Substitutions in a nanobody designed against an NfeD-like C-terminal domain

The target was the NfeD-like C-terminal, partner-binding domain: MHSDLSPSGRTGVLLVGTRGQRGPGEVLIRIRGGLETFLAWSDTELPKGTTVLVVDTRGRRTVDVVAWDASEPTS

The starting nanobody was: EVQLQESGGGLVQAGGSLRLSCAASGRISRNLIMGWFRQAPGKEREFVAEINWAIGSAYYADSVKGRFTISRDNAKNTVYLQMNSLKPEDTAVYYCAAMRIGSFEFAYWGQGTQVTVSS

The predicted pose of the binder on its target:
């Protein structure tokens, strides 16, 4: 069970792109009504501006992310 | 482009329960966070709960955690707030709100529904 302080399960936007295994990016996450920046790792390179889902945390303000698939709108 | 309409408010005794509904219409997509806020007289509007429309992950203000549950019914484009163990301090106008994922502010708001908890 994630606490309300945990970033897991939240969405965010990359401020700095990720480089896969070569290095983290930075993600801006809305948490507890505020905005916080975390270091973000992903398996693949994700560019700045990508919307992501946080799937795990590593501690020390570092998270694992995957791209959020926004391709299925309902009108 | 998203329109929100709350319902289910009313008068209830302390310790009781009430369920609010929020019907959403317009351009509804998987890319929404839906939420509930409340405002008591003389106080600032405060966050109550939110839910990711697509995956159902939910988050709560500390003051309501364990007593309130947010849920959604994707087929009905409706979000619910189940409020249990109500206290007089929960008295407020409750607002449904929506935010597109990727933005940082709730941009769509309902007109509010009054909840009054009497002792």

The site combined target strand residues, including Gly9 to Val13, Leu28, Arg30, Leu35 and Leu53, with loop residues such as Asp4, Ser8, Arg32 and Trp68. The nanobody's CDR1 and CDR2 met Trp68, CDR2 also reached Ser8 to Arg10, and CDR3 lay against Thr11, Val13, Leu28, Arg30, Leu35 and Trp68. Binder Glu50, Asp62 and Lys65 formed salt bridges with target Arg30, Arg32 and Asp4, respectively. Numbering runs sequentially along each chain rather than following an antibody scheme.

Every structure and binding verdict here came from computation, not from experiment. Each mutant was built on and compared with the best design up to that point, which I call the template.

The first mutant had asparagine in place of Ile28 in CDR1 and lysine in place of Tyr59 in CDR2, which made for a worse predicted binder. Ile28 had only grazed target Pro73 and Thr74, while Tyr59 had hydrogen bonded to the backbone of target Ser8 and rested on Arg10. The mutant could not be placed reliably on the target. Lysine beside an arginine might be repelled, but neither substitution could be blamed individually. Both were dropped.

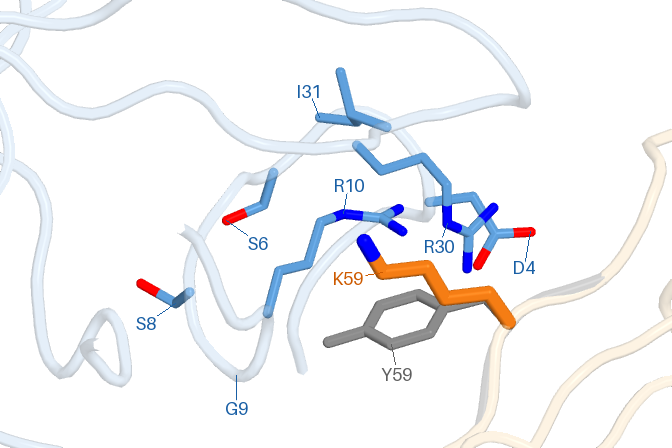
Lysine in place of Tyr59, overlaid on the template's pose near target Ser8, Gly9 and Arg10, with the old side chain gray, the new one orange and target residues blue. Here and below, any dashes link polar atoms that lie close in one sampled model; some don't hold up in repeat predictions, and the text doesn't count them.

With phenylalanine in place of Tyr59, the predicted strength of binding grew. Removing the hydroxyl gave up the hydrogen bond to target Ser8, but the ring now packed against Asp4 and Gly9 as well as Arg10. Binder Ile55 also reached target Leu53, while binder Ser57 lost its hydrogen bond to the Gly9 backbone. Closer packing apparently outweighed the lost polar contacts, and this mutant became the template.

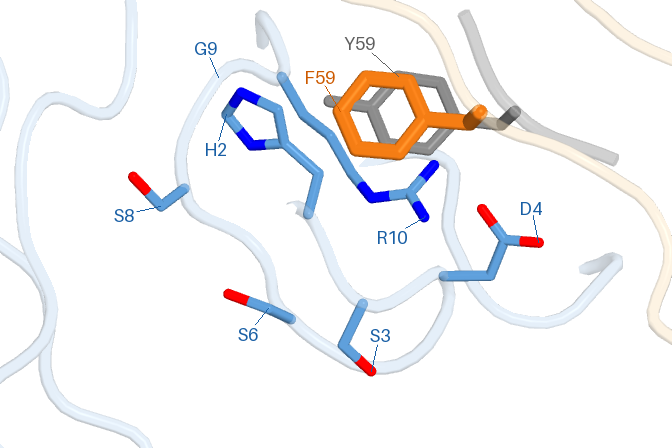
Phenylalanine in place of Tyr59, with target Asp4, Ser8, Gly9 and Arg10.

Tyrosine in place of Phe104, in CDR3, rendered the nanobody less potent at binding in the model. Phenylalanine had covered the hydrophobic patch of target Val13, Leu28 and Leu35, whereas tyrosine held only Leu28. In this pose the hydroxyl found no hydrogen bond on the target, so probably nothing repaid the lost packing. Phe104 stayed.

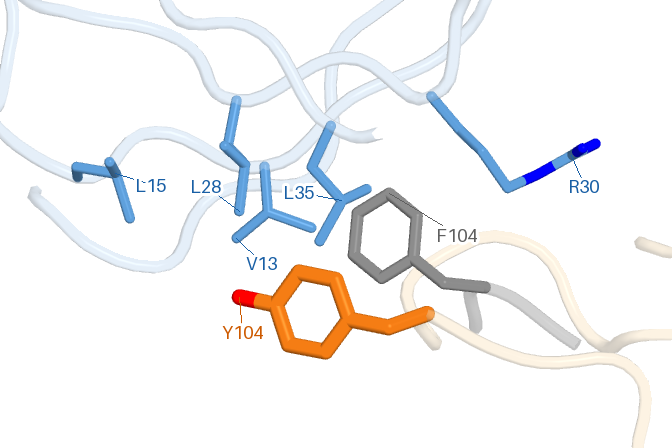
Tyrosine in place of Phe104, with target Val13, Leu28 and Leu35.

Versus the template, the mutant with methionine in place of Ala54, in CDR2, was predicted to bind better. Both residues packed against target Trp68, so the partner did not change. A long, flexible, sulfur-containing side chain can cover more of an indole ring than a methyl group can, which may explain the gain. Met54 was carried forward.

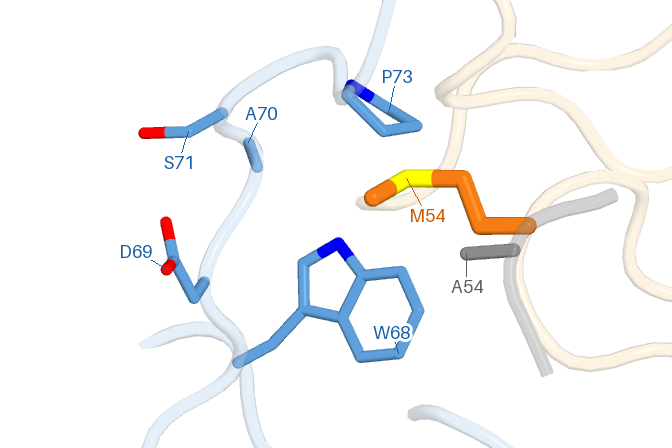
Methionine in place of Ala54, with target Trp68, Asp69 and Ala70.

With valine in place of Ser57, also in CDR2, modelled recognition of the target was better. The serine, no longer hydrogen bonded, had simply been resting against target Gly9, and valine did the same. Glycine leaves the backbone exposed, and a compact nonpolar group plausibly suited that surface better than a hydroxyl. Val57 joined the template.

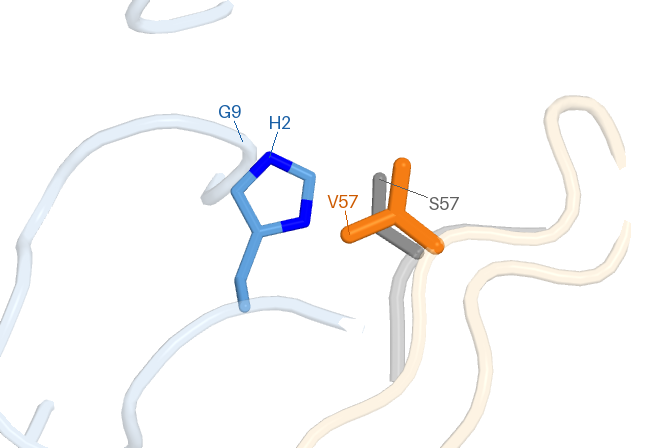
Valine in place of Ser57, with target His2 and Gly9.

In comparison to this updated template, the binder carrying tyrosine in place of Phe104 showed a predicted loss of affinity. The ring kept target Val13 and Leu28 but let go of Leu35, and binder Ile55 came away from target Leu53. The hydroxyl again had no partner on the target, and incomplete coverage of the patch was the likely cost. The template was unchanged.

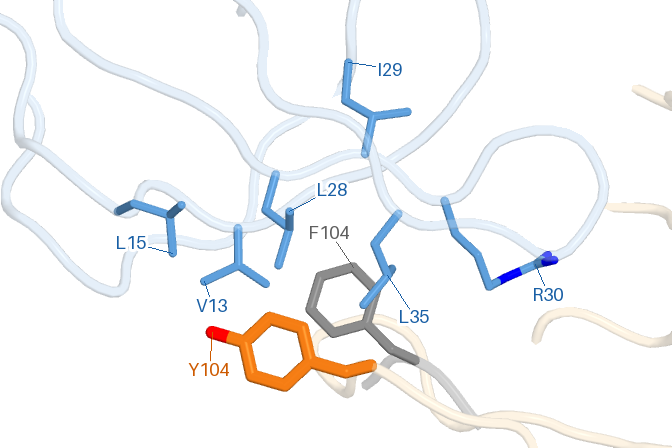
Tyrosine in place of Phe104, with target Val13, Leu28, Arg30 and Leu35.

Against the target, tyrosine in place of Phe106, in CDR3, made for a worse computed binder. Phe106 had lain against target Arg30, where an aromatic face can interact with the guanidinium group and its aliphatic stem. Tyrosine made no lasting target contact, perhaps because its hydroxyl did not fit that arrangement. Binder Phe104 picked up Arg30 and binder Glu50 gained a salt bridge to target Arg10, but these evidently did not compensate. Phe106 was retained.

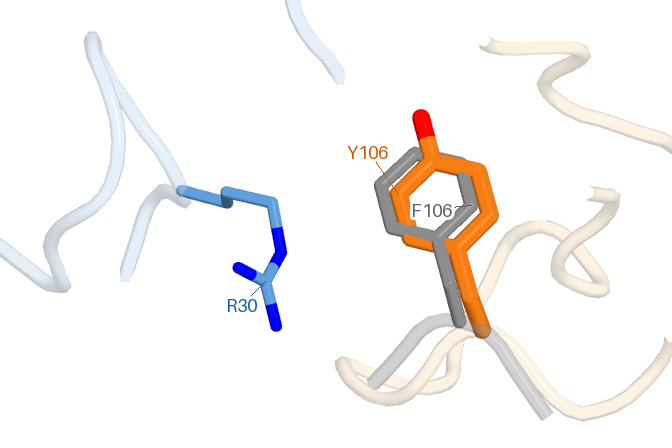
Tyrosine in place of Phe106, with target Arg30.

For the mutant with tyrosine in place of Phe59, a return to the starting residue, predicted binding strength shrank. The hydrogen bond to the target Ser8 backbone came back and Arg10 remained in contact, but the ring left Gly9. Binder Val57 also lost Gly9, and binder Ile55 lost target Leu53. This suggested that making the hydrogen bond held CDR2 in a position that packed less well, and Phe59 stayed.

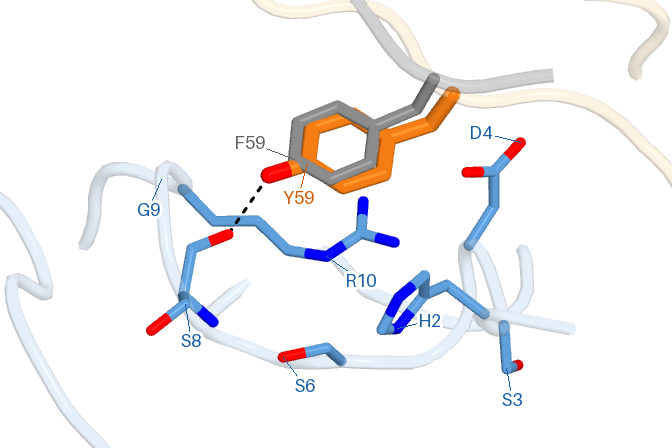
Tyrosine in place of Phe59, with target Ser8, Gly9 and Arg10.

Proline in place of Ile55, in CDR2, rendered the nanobody far less potent in predicted binding. Isoleucine had spanned target Leu53 and Trp68, and the mutant yielded no trustworthy complex. Proline has less reach and constrains the backbone, so it may have both removed packing and distorted the loop. It was discarded.

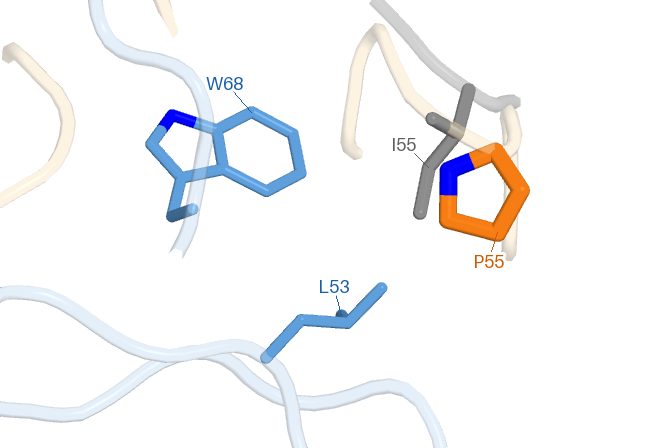
Proline in place of Ile55, overlaid on the template's pose with target Leu53 and Trp68.

Versus the template, lysine in place of Arg27, in CDR1, was expected to bind about equally well. Neither side chain touched the target consistently, and the positive charge was conserved, so there was presumably little for the interface to register. The template kept Arg27.

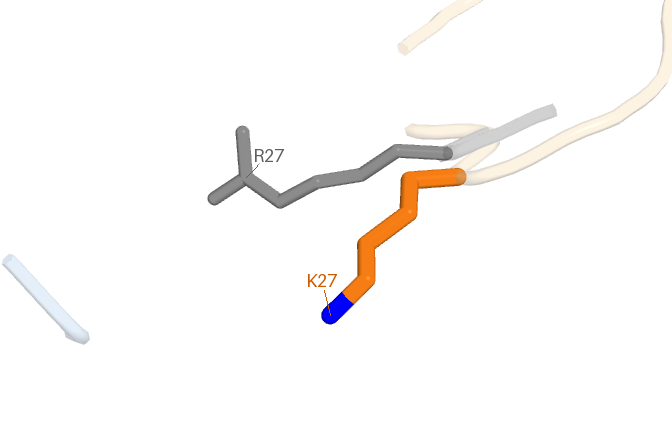
Lysine in place of Arg27, with no target residue close enough to draw.

In the mutant with alanine in place of Phe106, predicted recognition of the target was much poorer. Alanine lost the contact with target Arg30, and binder Glu50 lost its salt bridge to that arginine, pairing with target Arg10 instead. Binder Phe47 gained target Arg32, while binder Ile55 lost target Leu53. The ring therefore seemed to help hold the wider interface in register, and alanine was not kept.

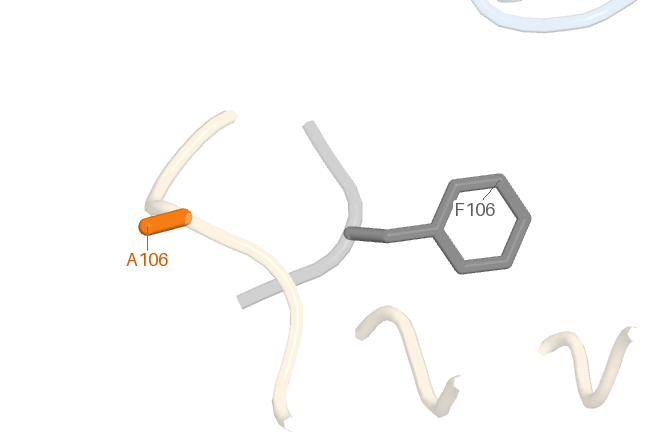
Alanine in place of Phe106, with the template overlaid on the mutant's pose and no target residue close enough to draw.

In comparison to the template, the binder carrying isoleucine in place of Phe106 showed a drop in computed affinity. It too failed to hold target Arg30, although binder Phe47 gained contact with target Arg32. The penalty was milder than with alanine, so hydrophobic bulk may have helped, but a branched chain apparently could not replace the flat ring. Phe106 remained.

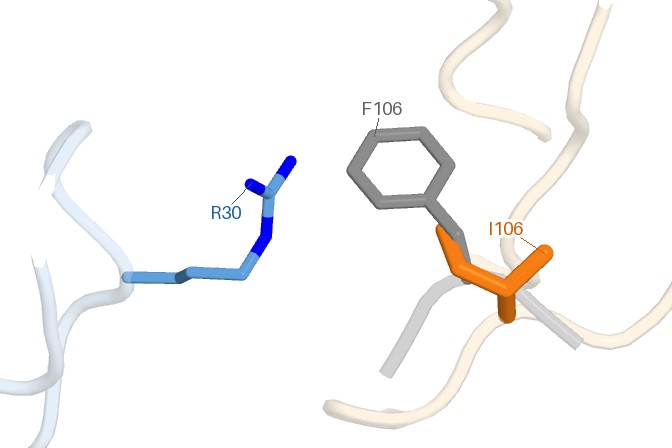
Isoleucine in place of Phe106, with target Arg30.

Arginine in place of Ser103 together with tyrosine in place of Phe104, both in CDR3, made for a better predicted binder. Neither serine nor arginine at 103 had a persistent target contact. Tyr104, however, kept all of phenylalanine's packing on target Val13, Leu28 and Leu35 and added hydrogen bonds to the backbones of Val13 and Leu28. Since tyrosine alone had done worse on the same template, Arg103 may have altered the loop so that the hydroxyl found partners, though the contacts did not show how. Arginine was never tested alone, so the gain belonged to the pair, and both entered the template.

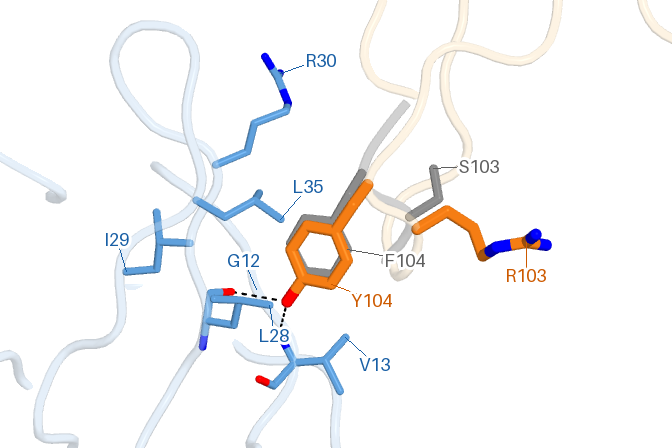
Arginine in place of Ser103 and tyrosine in place of Phe104, with target Val13, Leu28 and Leu35.

For the mutant with asparagine in place of Ile28 and leucine in place of Phe59, modelled binding strength shrank sharply. Ile28 had only brushed target Glu72, and asparagine made no stable contact. Leu59 kept target Arg10 but missed Gly9. Lost ring packing could have contributed, as could a change in the shape of CDR1, and the effects could not be separated. Neither substitution was kept.

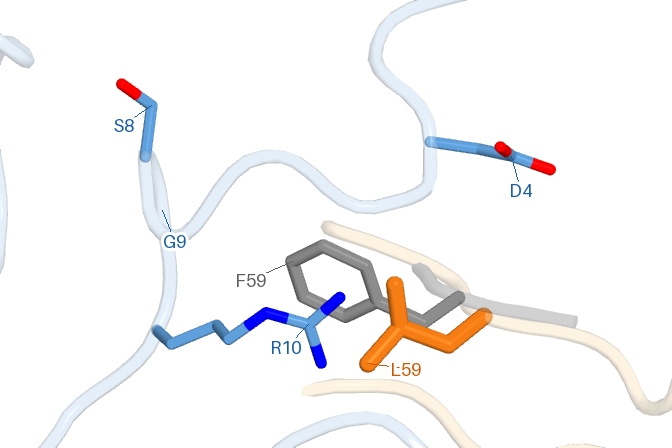
Leucine in place of Phe59, with target Gly9 and Arg10.

Asparagine in place of Phe59 left the nanobody less potent at binding, by prediction. It traded packing on target Gly9 and Arg10 for a hydrogen bond to Arg10. As with tyrosine here, a polar contact seemed a poor exchange for a well-seated ring, and Phe59 stayed.

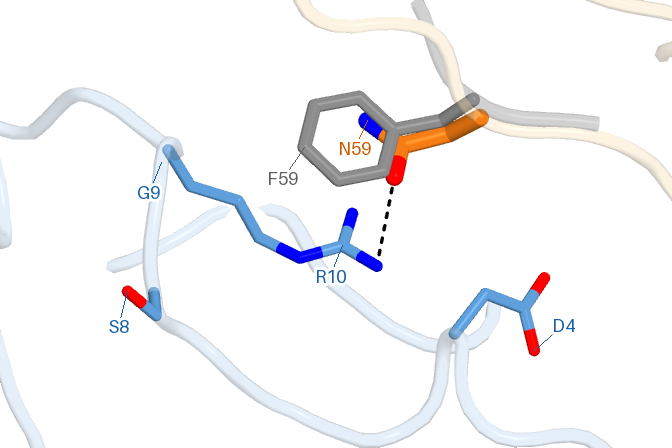
Asparagine in place of Phe59, with target Gly9 and Arg10.

Versus the template, aspartate in place of Phe106 was predicted to bind far worse. A carboxylate might look like a natural partner for target Arg30, on which the phenyl ring had rested, but no dependable pose emerged. Binder Glu50 already paired with that arginine, so aspartate may have crowded in extra negative charge while removing the ring. It was dropped.

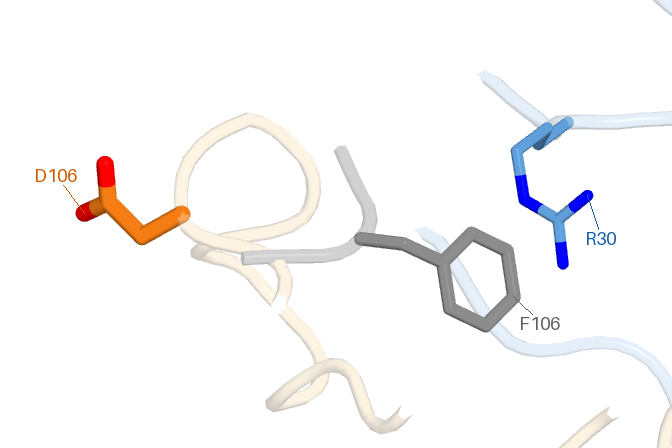
Aspartate in place of Phe106, overlaid on the template's pose with target Arg30.

With glycine in place of Asn52, in CDR2, computed recognition of the target was far poorer. Asn52 had made only glancing contact with target Thr11 and Trp68, yet the mutant could not be positioned with confidence. Such light contacts did not explain so large a loss. Asparagine may have braced the loop carrying Met54 and Ile55, which glycine would loosen. Asn52 was retained.

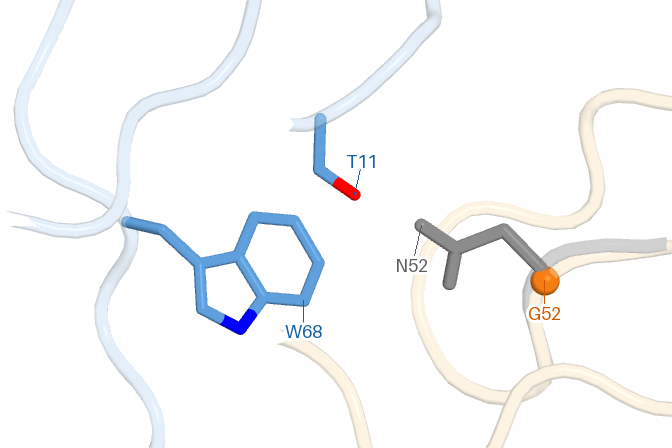
Glycine in place of Asn52, overlaid on the template's pose with target Thr11 and Trp68.

The best design overall carried Met54, Val57, Phe59, Arg103 and Tyr104. It was predicted to bind far better than the starting nanobody, with moderate confidence in the modelled interface.

Its sequence was: EVQLQESGGGLVQAGGSLRLSCAASGRISRNLIMGWFRQAPGKEREFVAEINWMIGVAFYADSVKGRFTISRDNAKNTVYLQMNSLKPEDTAVYYCAAMRIGRYEFAYWGQGTQVTVSS

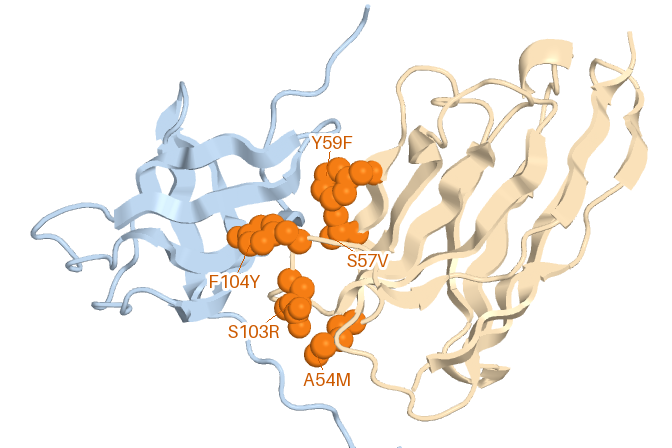
The whole final complex, with the target pale blue, the binder pale orange and side chains that differ from the start as orange spheres.

For this target, the predictions favored nonpolar packing from CDR2: binder Met54 and Ile55 on target Trp68, with Ile55 also reaching Leu53, binder Val57 on target Gly9, and binder Phe59 across target Gly9 and Arg10. In CDR3 they favored phenylalanine at 106 against target Arg30 and an aromatic ring at 104 covering target Val13, Leu28 and Leu35, with tyrosine preferred only alongside Arg103. Binder Asn31 and Ile101 on target Trp68, Ile101 also on Thr11, and Met99 on target Arg30 completed the core, along with salt bridges from binder Glu50 to target Arg30 and binder Asp62 to target Arg32, though none of these positions was varied. The predictions disfavored trading packing for a hydrogen bond at 59, every replacement tried at 106, tyrosine at 104 on its own, proline at 55 and glycine at 52.